The target is a bacterial 2'-5' RNA ligase.

Target sequence: MSTTLEQFAGAPQIKGIIAYNKNWYLLQVPATFHQMLVEQLENEGEIFKPNAHPHISVIKNEAPSRNQADWGTAFIGEEVSFQYNTVIKKENGLHFWIDCYSPRLCEMREHFGLTTLKKEGDEKNGSIYMVNFHMTIGRRKKPTKAQLRPQYRLSPQSHIDVETGMQHL

Starting minibinder sequence: QDLLEEYAGDDAKDDEVEEALDALEDRQEALVAELEAQGLDSLEFSRRWIQLIQSYEDEVKEEHESFRAQ

Computed backbone of the complex, before any changes:
Amino acid sequence: MSTTLEQFAGAPQIKGIIAYNKNWYLLQVPATFHQMLVEQLENEGEIFKPNAHPHISVIKNEAPSRNQADWGTAFIGEEVSFQYNTVIKKENGLHFWIDCYSPRLCEMREHFGLTTLKKEGDEKNGSIYMVNFHMTIGRRKKPTKAQLRPQYRLSPQSHIDVETGMQHL
Amino acid sequence: QDLLEEYAGDDAKDDEVEEALDALEDRQEALVAELEAQGLDSLEFSRRWIQLIQSYEDEVKEEHESFRAQ
């Protein structure tokens, strides 16, 4: 359906906790919030494997260019609020996720000299990492072989019936 | 290049990969539950918790590389 924002209209801000390990800063997301989204997808009939560790990656596979002395110690354990888009995305065919927004997470990236972006949709040019926070809900499962029965392979209706009646005479 | 042949040729390995990933996720859920039961303070819990995710991500990456090598 096109009206997805109503699913989370009026939802309060969610708080998570900053964690760090091996060059990865992330925000731990409450399991109860994640479970709410899991149940919504299950009620809509989606078949997927929920993540066991709901989180938002803040800095992953990037190196700080500023304040390196703070790397791996700063911000750990800090409670951080984030807002989320109620539209659950699935366009990559592999995952269900939601977009998330947090000025504080942007500040943490800026503290280490890392880029931040305020706009969505200007990502993945291949050469520049664009900050677009998200929380993956789970991994979409491929349709079973029963769901991929040959009837789903019907191509266009180009099999034209010979009943046109047009005779070449 | 025939997309249907590529897709059909990958289905059996995709199913095995999916089962392995599901098992990994189930193990991780159990490990998180064990960690929660230890009653750690929030900082120590977070340190241990993220190590579980890192291990999971490493295994997922290795599983996909093994699949792709065939």
């Amino acid at each position: 359906m096109s009206t997805t924002l109503e699913q989370f209209a009026g939802a309060p801000q969610i708080k998570g906790i900053i964690a760090y390990n091996k060059n990865w800063y992330l925000l731990q997301v409450p399991a109860t919030f994640h479970q709410m989204l899991v149940e919504q997808l299950e009620n809509e009939g989606e078949i997927f494997k929920p993540n066991a560790h709901p989180h938002i990656s803040v800095i992953k596979n990037e190196a700080p260019s500023r304040n390196q002395a703070d790397w791996g110690t700063a911000f750990i354990g800090e409670e951080v609020s984030f807002q989320y888009n109620t539209v659950i995305k699935k366009e990559n065919g592999l995952h269900f996720w939601i977009d998330c927004y947090s000025p504080r997470l942007c500040e943490m990236r800026e503290h280490f000299g890392l880029t931040t972006l305020k706009k969505e949709g200007d990502e993945k040019n291949g050469s520049i990492y664009m900050v677009n926070f998200h929380m993956t809900i789970g991994r979409r499962k491929k349709p079973t072989k029963a769901q991929l029965r040959p009837q789903y392979r019907l191509s266009p209706q180009s099999h034209i019936d010979v009943e046109t009646g047009m005779q070449h005479l | 290049q025939d997309l249907l042949e590529e897709y059909a040729g990958d289905d059996a390995k995709d199913d095995e990969v999916e089962e392995a990933l599901d098992a990994l996720e189930d193990r991780q859920e159990a490990l998180v539950a064990e960690l929660e039961a230890q009653g750690l303070d929030s900082l120590e819990f977070s340190r241990r918790w993220i190590q579980l995710i890192q291990s999971y991500e490493d295994e997922v990456k290795e599983e996909h590389e093994s699949f792709r090598a065939q």

Nothing here has been measured: all structures and all effects on binding are a model's predictions.

What does F45S, in the binder's third helix, do to the interface?

Result: The mutation is predicted to be damaging. F45 only grazes target Q28, yet with serine there the model cannot place the binder reliably. So faint a contact hardly explains the loss; the ring may help support the binder's own fold.

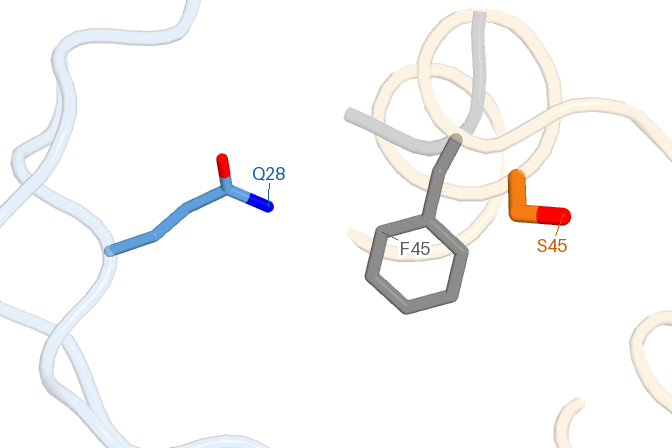
F45S beside target Q28, with the old side chain in gray, the new one in orange and the target's residues in blue. Dashes in these pictures mark polar contacts in a single prediction; the text counts only contacts that most of the models share.

How does E25V, in the second helix, fare?

Result: The modelled interface deteriorates. E25 lies against target K49, N51 and A52 and hydrogen bonds to the backbone of A52. Valine is shorter and its side chain cannot make that bond, which may be why this variant finds no convincing pose.

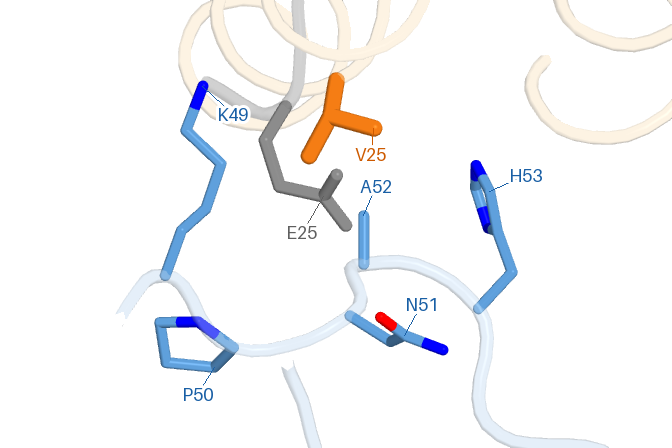
E25V with target K49, P50, N51, A52 and H53.

What if S46H puts a histidine on the third helix?

Result: This is a predicted loss. S46 hydrogen bonds to target Q28, whereas the histidine variant has no dependable placement. A plausible reading is that a small hydroxyl fits where a ring is too bulky.

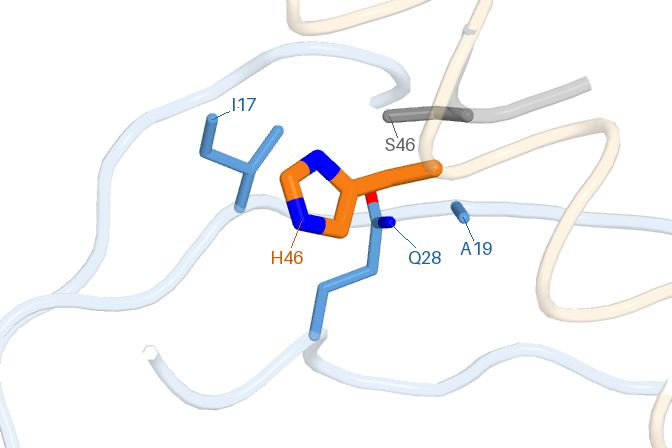
S46H, laid onto the earlier design's pose, with target I17, A19 and Q28.

How does the second helix respond to E29N?

Result: The change is predicted to be damaging. E29 makes only marginal contact with target A52, but the shorter, neutral asparagine leaves the pose uncertain. The contacts do not show why, though lost negative charge or asparagine's weaker tendency to form helices could contribute.

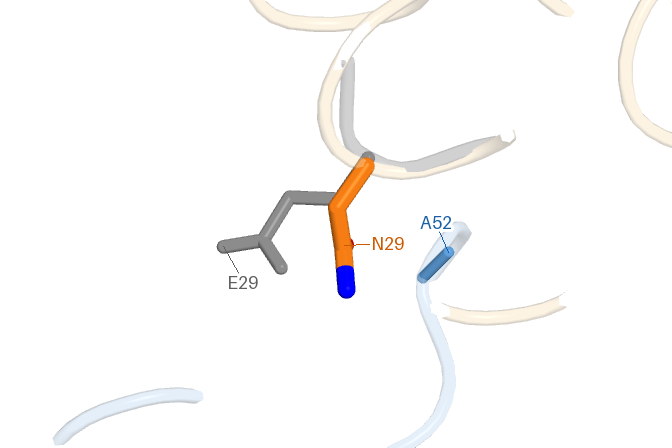
E29N next to target A52.

What happens when F45L exchanges one hydrophobic side chain for another?

Result: The modelled interface deteriorates, and the starting design remains the running best. The light touch on target Q28 gives way to a complex the model is unsure of. Since both serine and leucine fall short, the size or shape of phenylalanine seems to matter beyond hydrophobicity alone.

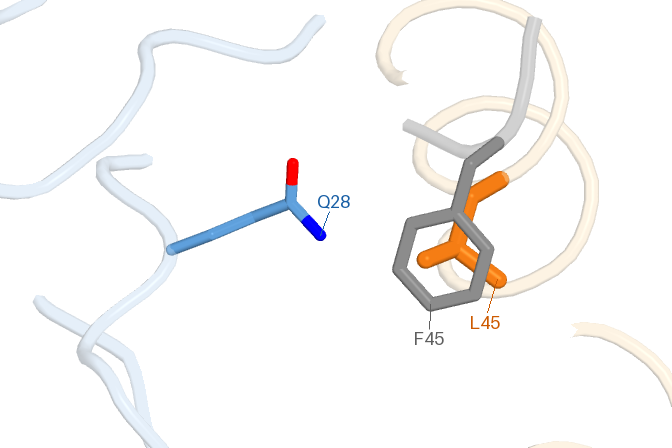
F45L, laid onto the earlier design's pose, near target Q28.

What comes of trimming a third-helix side chain with I53A?

Result: The mutation is predicted to be advantageous, and this variant becomes the running best. Alanine rests against target W24 and H53, just as isoleucine does, but the binder shifts. The smaller side chain may let the helix settle more comfortably against those two rings.

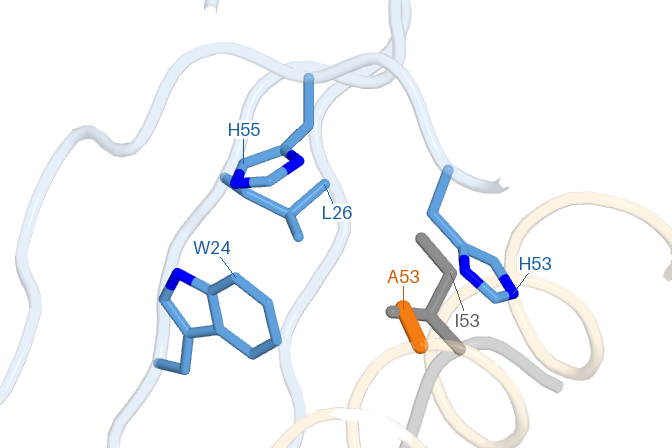
I53A among target W24, L26, H53 and H55.

With A53 in place, what does I50V do one helical turn away?

Result: The modelled interface improves, so V50 is carried forward too. Valine keeps isoleucine's contacts with target A19, Y20, N21 and L26. As the pose adjusts, binder Y56 meets target H53 and binder Q54 leaves target W24. Removing one carbon appears to preserve the hydrophobic fit while letting the helix reseat.

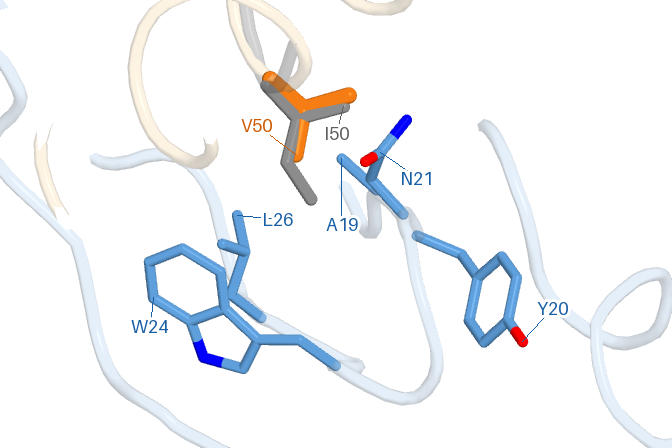
I50V with target A19, Y20, N21, W24 and L26.

What is the effect of Y7A in the first helix?

Result: It is predicted to be tolerated, with no clear gain, and the running best keeps Y7. Although the pose moves, neither side chain has a consistent partner on the target, which fits the neutral outcome.

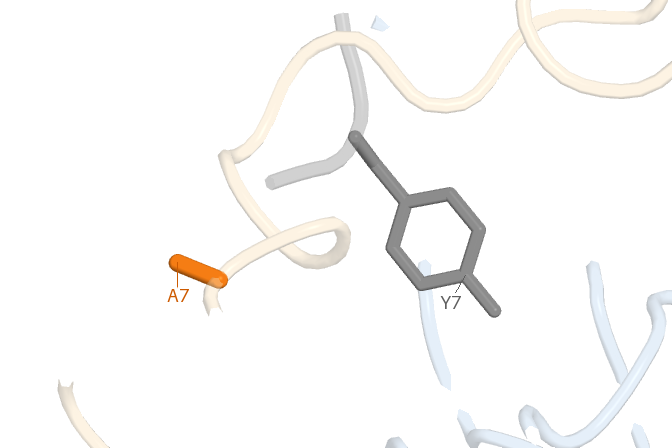
Y7A, with the old binder laid onto the new pose and no target residue near enough to draw.

And E5T, on the same helix?

Result: The prediction is essentially unchanged, so E5 stays. Glutamate has no persistent target contact here, and threonine merely brushes target L94 in a shifted pose, apparently too lightly to matter.

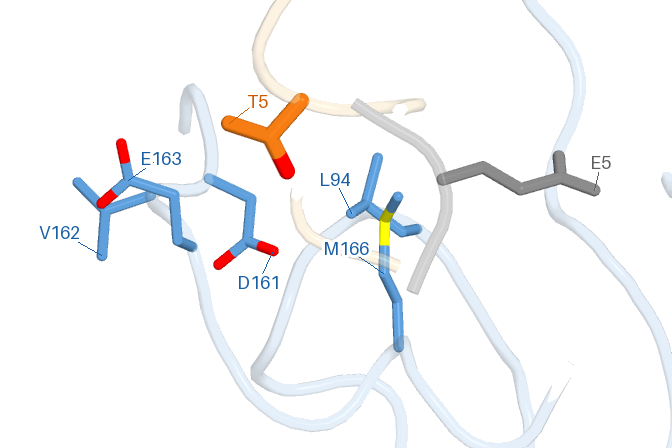
E5T, with the old binder laid onto the new pose, near target L94, D161, V162, E163 and M166.

What follows from swapping aromatic side chains on the third helix with W49Y?

Result: A large predicted loss follows. In the running best, W49 sits against target Q28, H53 and P54; with tyrosine, no trustworthy pose emerges. Tryptophan's broad double ring probably covers this patch in a way that a single ring with a polar tip cannot.

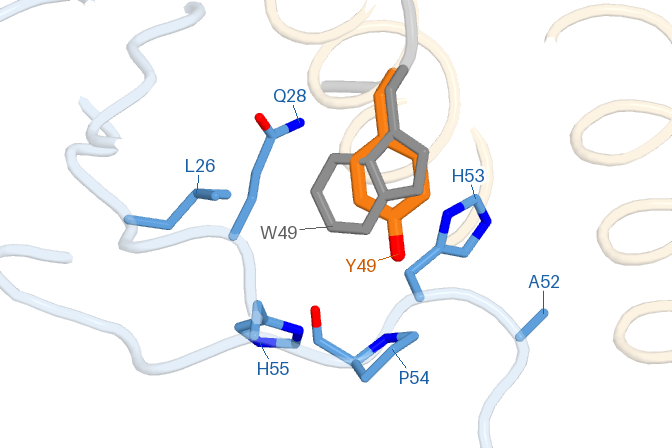
W49Y with target L26, Q28, A52, H53, P54 and H55.

How does L21R, in the second helix, change things?

Result: It is predicted to be damaging. L21 leans on target R139. Arginine keeps that contact but brings its own positive charge close, and in the shifted pose binder E18 loses touch with target K141. Repulsion between like charges is the likely cost.

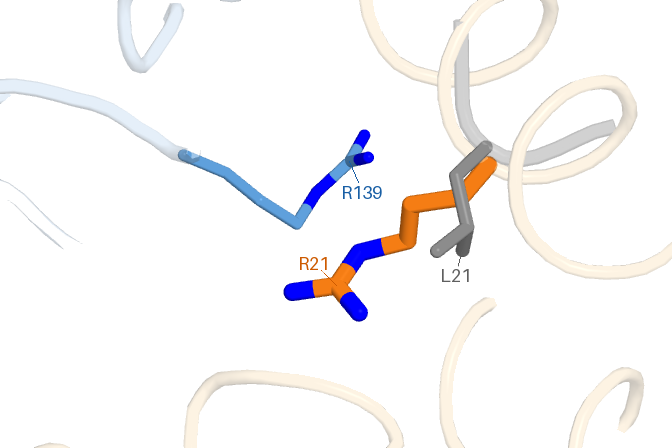
L21R beside target R139.

What does D26V do further along that helix?

Result: The modelled interface deteriorates. D26 forms a salt bridge with target K49, which valine scarcely reaches. The binder moves and its E29 pairs with that lysine instead, but the substitute bridge does not seem to make up for the original.

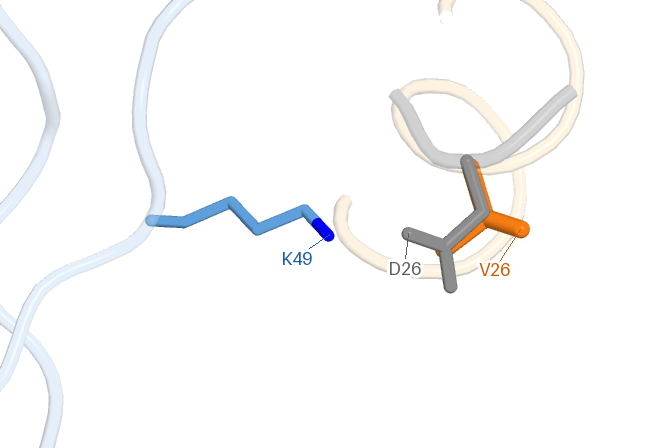
D26V beside target K49.

What if W49E places an acid on the third helix?

Result: The mutation is predicted to be severely damaging. Tryptophan's packing against target Q28, H53 and P54 gives way to a pose too uncertain to interpret. Glutamate offers little nonpolar surface and is costly to bury. Together with the tyrosine variant, this suggests a need for the full tryptophan ring system.

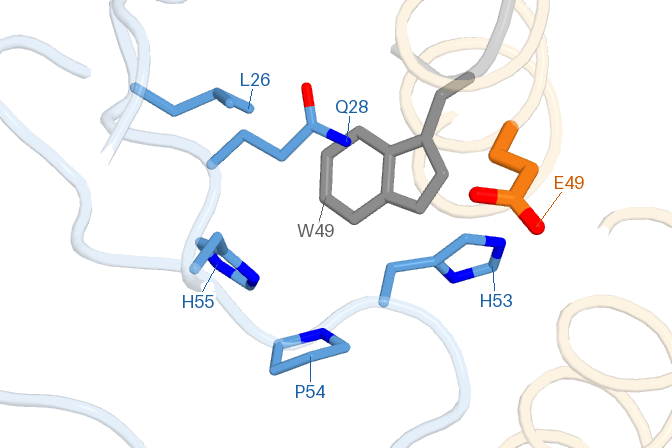
W49E, laid onto the earlier design's pose, with target L26, Q28, H53, P54 and H55.

How does D11H, early in the second helix, compare with the running best?

Result: It is predicted to be tolerated but brings no advantage, and is not kept. D11 only skims target K142 in the running best, and histidine finds no lasting contact as the pose shifts, so there is perhaps little to lose.

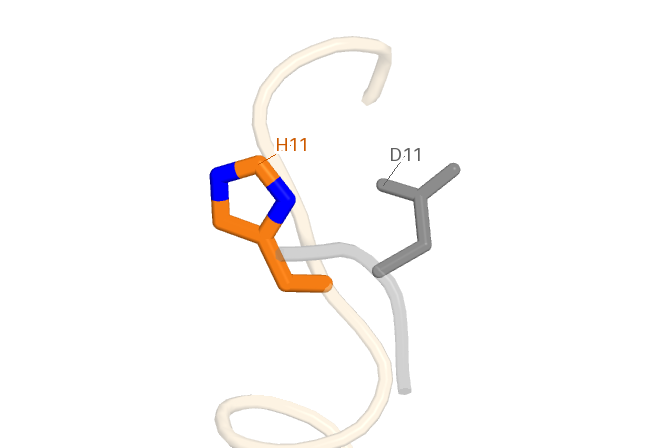
D11H, with no target residue near enough to draw.

What happens with A53F?

Result: The modelled interface deteriorates sharply. Phenylalanine still touches target W24 and H53, but the binder is displaced. Its L21 parts from target R139, and its E25 from target N51 and A52. New contacts do not compensate: binder D22 makes a backbone hydrogen bond with target K49, while binder V32 and E36 meet target H53 and P30, respectively. With alanine ahead of both isoleucine and phenylalanine, bulk here seems to push the binder out of position.

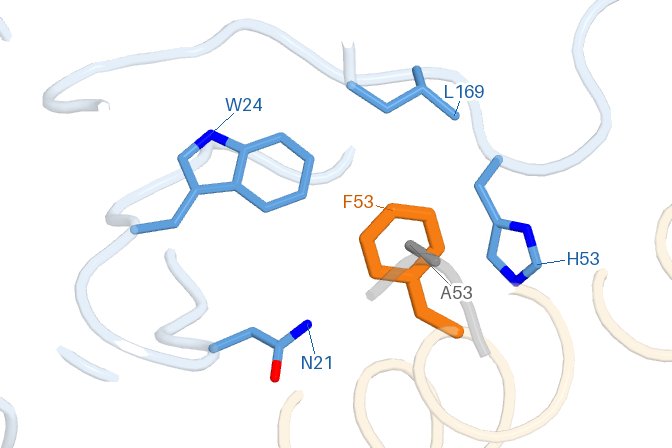
A53F with target N21, W24, H53 and L169.

What does D14Y, in the second helix, bring?

Result: It brings a predicted gain and joins the running best. Aspartate hardly reaches target K142, whereas tyrosine packs against it, plausibly using its ring against the lysine's hydrocarbon stem. The pose shifts so that binder Q1, L4 and E5 contact target H95, R139 and L94, respectively. Target R139 meanwhile loses its salt bridge to binder E18 and its packing with binder L21, so the gain may reflect the whole rearrangement.

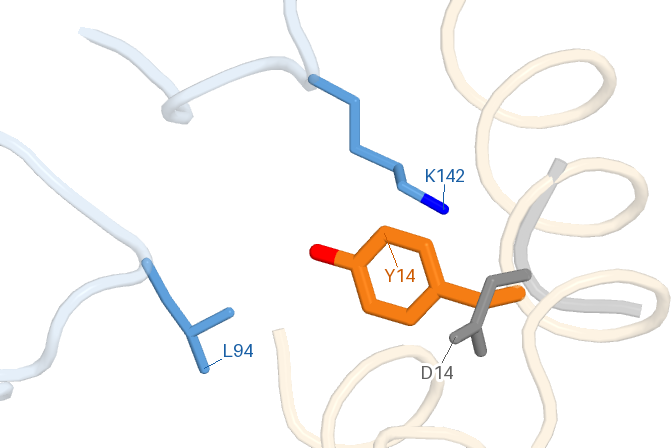
D14Y with target L94 and K142.

What about lengthening an acid on the third helix with D58E?

Result: The change is predicted to be neutral, and D58 is retained. Either acid forms a salt bridge with target K22, suggesting some latitude in length. Binder W49 loses contact with target L26, at no evident net cost.

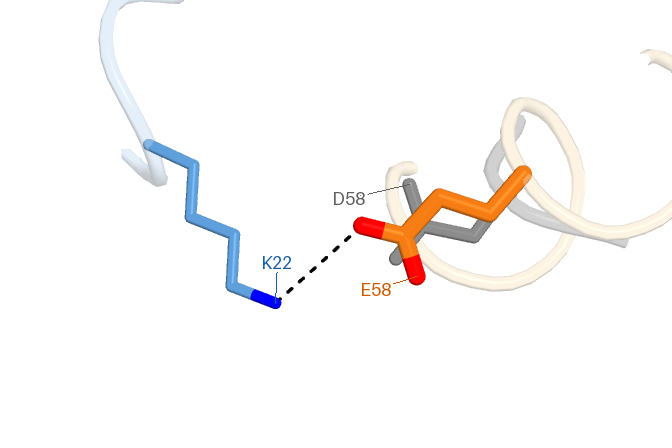
D58E beside target K22.

The best design overall combines I53A, I50V and D14Y. It is predicted to be far better than the start, and its interface is modelled with confidence.

Final sequence: QDLLEEYAGDDAKYDEVEEALDALEDRQEALVAELEAQGLDSLEFSRRWVQLAQSYEDEVKEEHESFRAQ

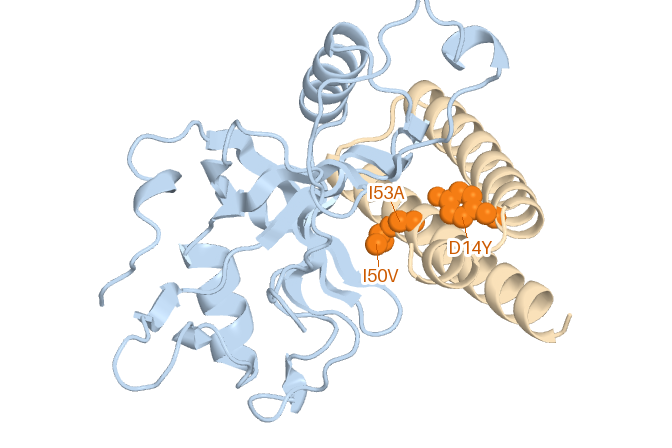
The whole final complex, with the target in pale blue, the binder in pale orange and the side chains that differ from the start as orange spheres.

So what does this target want? On the binder's third helix, the predictions favor carefully sized side chains. Tryptophan at 49 covers target L26, Q28, H53 and P54. Valine at 50 fits against target A19, Y20, N21 and L26, alanine at 53 against target W24 and H53, and serine at 46 hydrogen bonds to target Q28. Acids at binder positions 57 and 58 pair with target K60 and K22, with either aspartate or glutamate serving at 58.

On the second helix, the predictions favor a mostly acidic face opposite the target's basic residues. Binder E25 bonds to the backbone of target A52, and binder D26 pairs with target K49. Binder D22, never varied, bridges target R139 and K141. Position 14 does better with tyrosine packed against target K142, while binder D11 and D15 supply the opposing charge.

The predictions argue against bulk at binder positions 46 and 53, replacing W49, a positive charge at 21, and valine in place of the acids at 25 and 26. They also favor keeping F45 and E29, whose value is greater than their light contacts in the starting design suggest.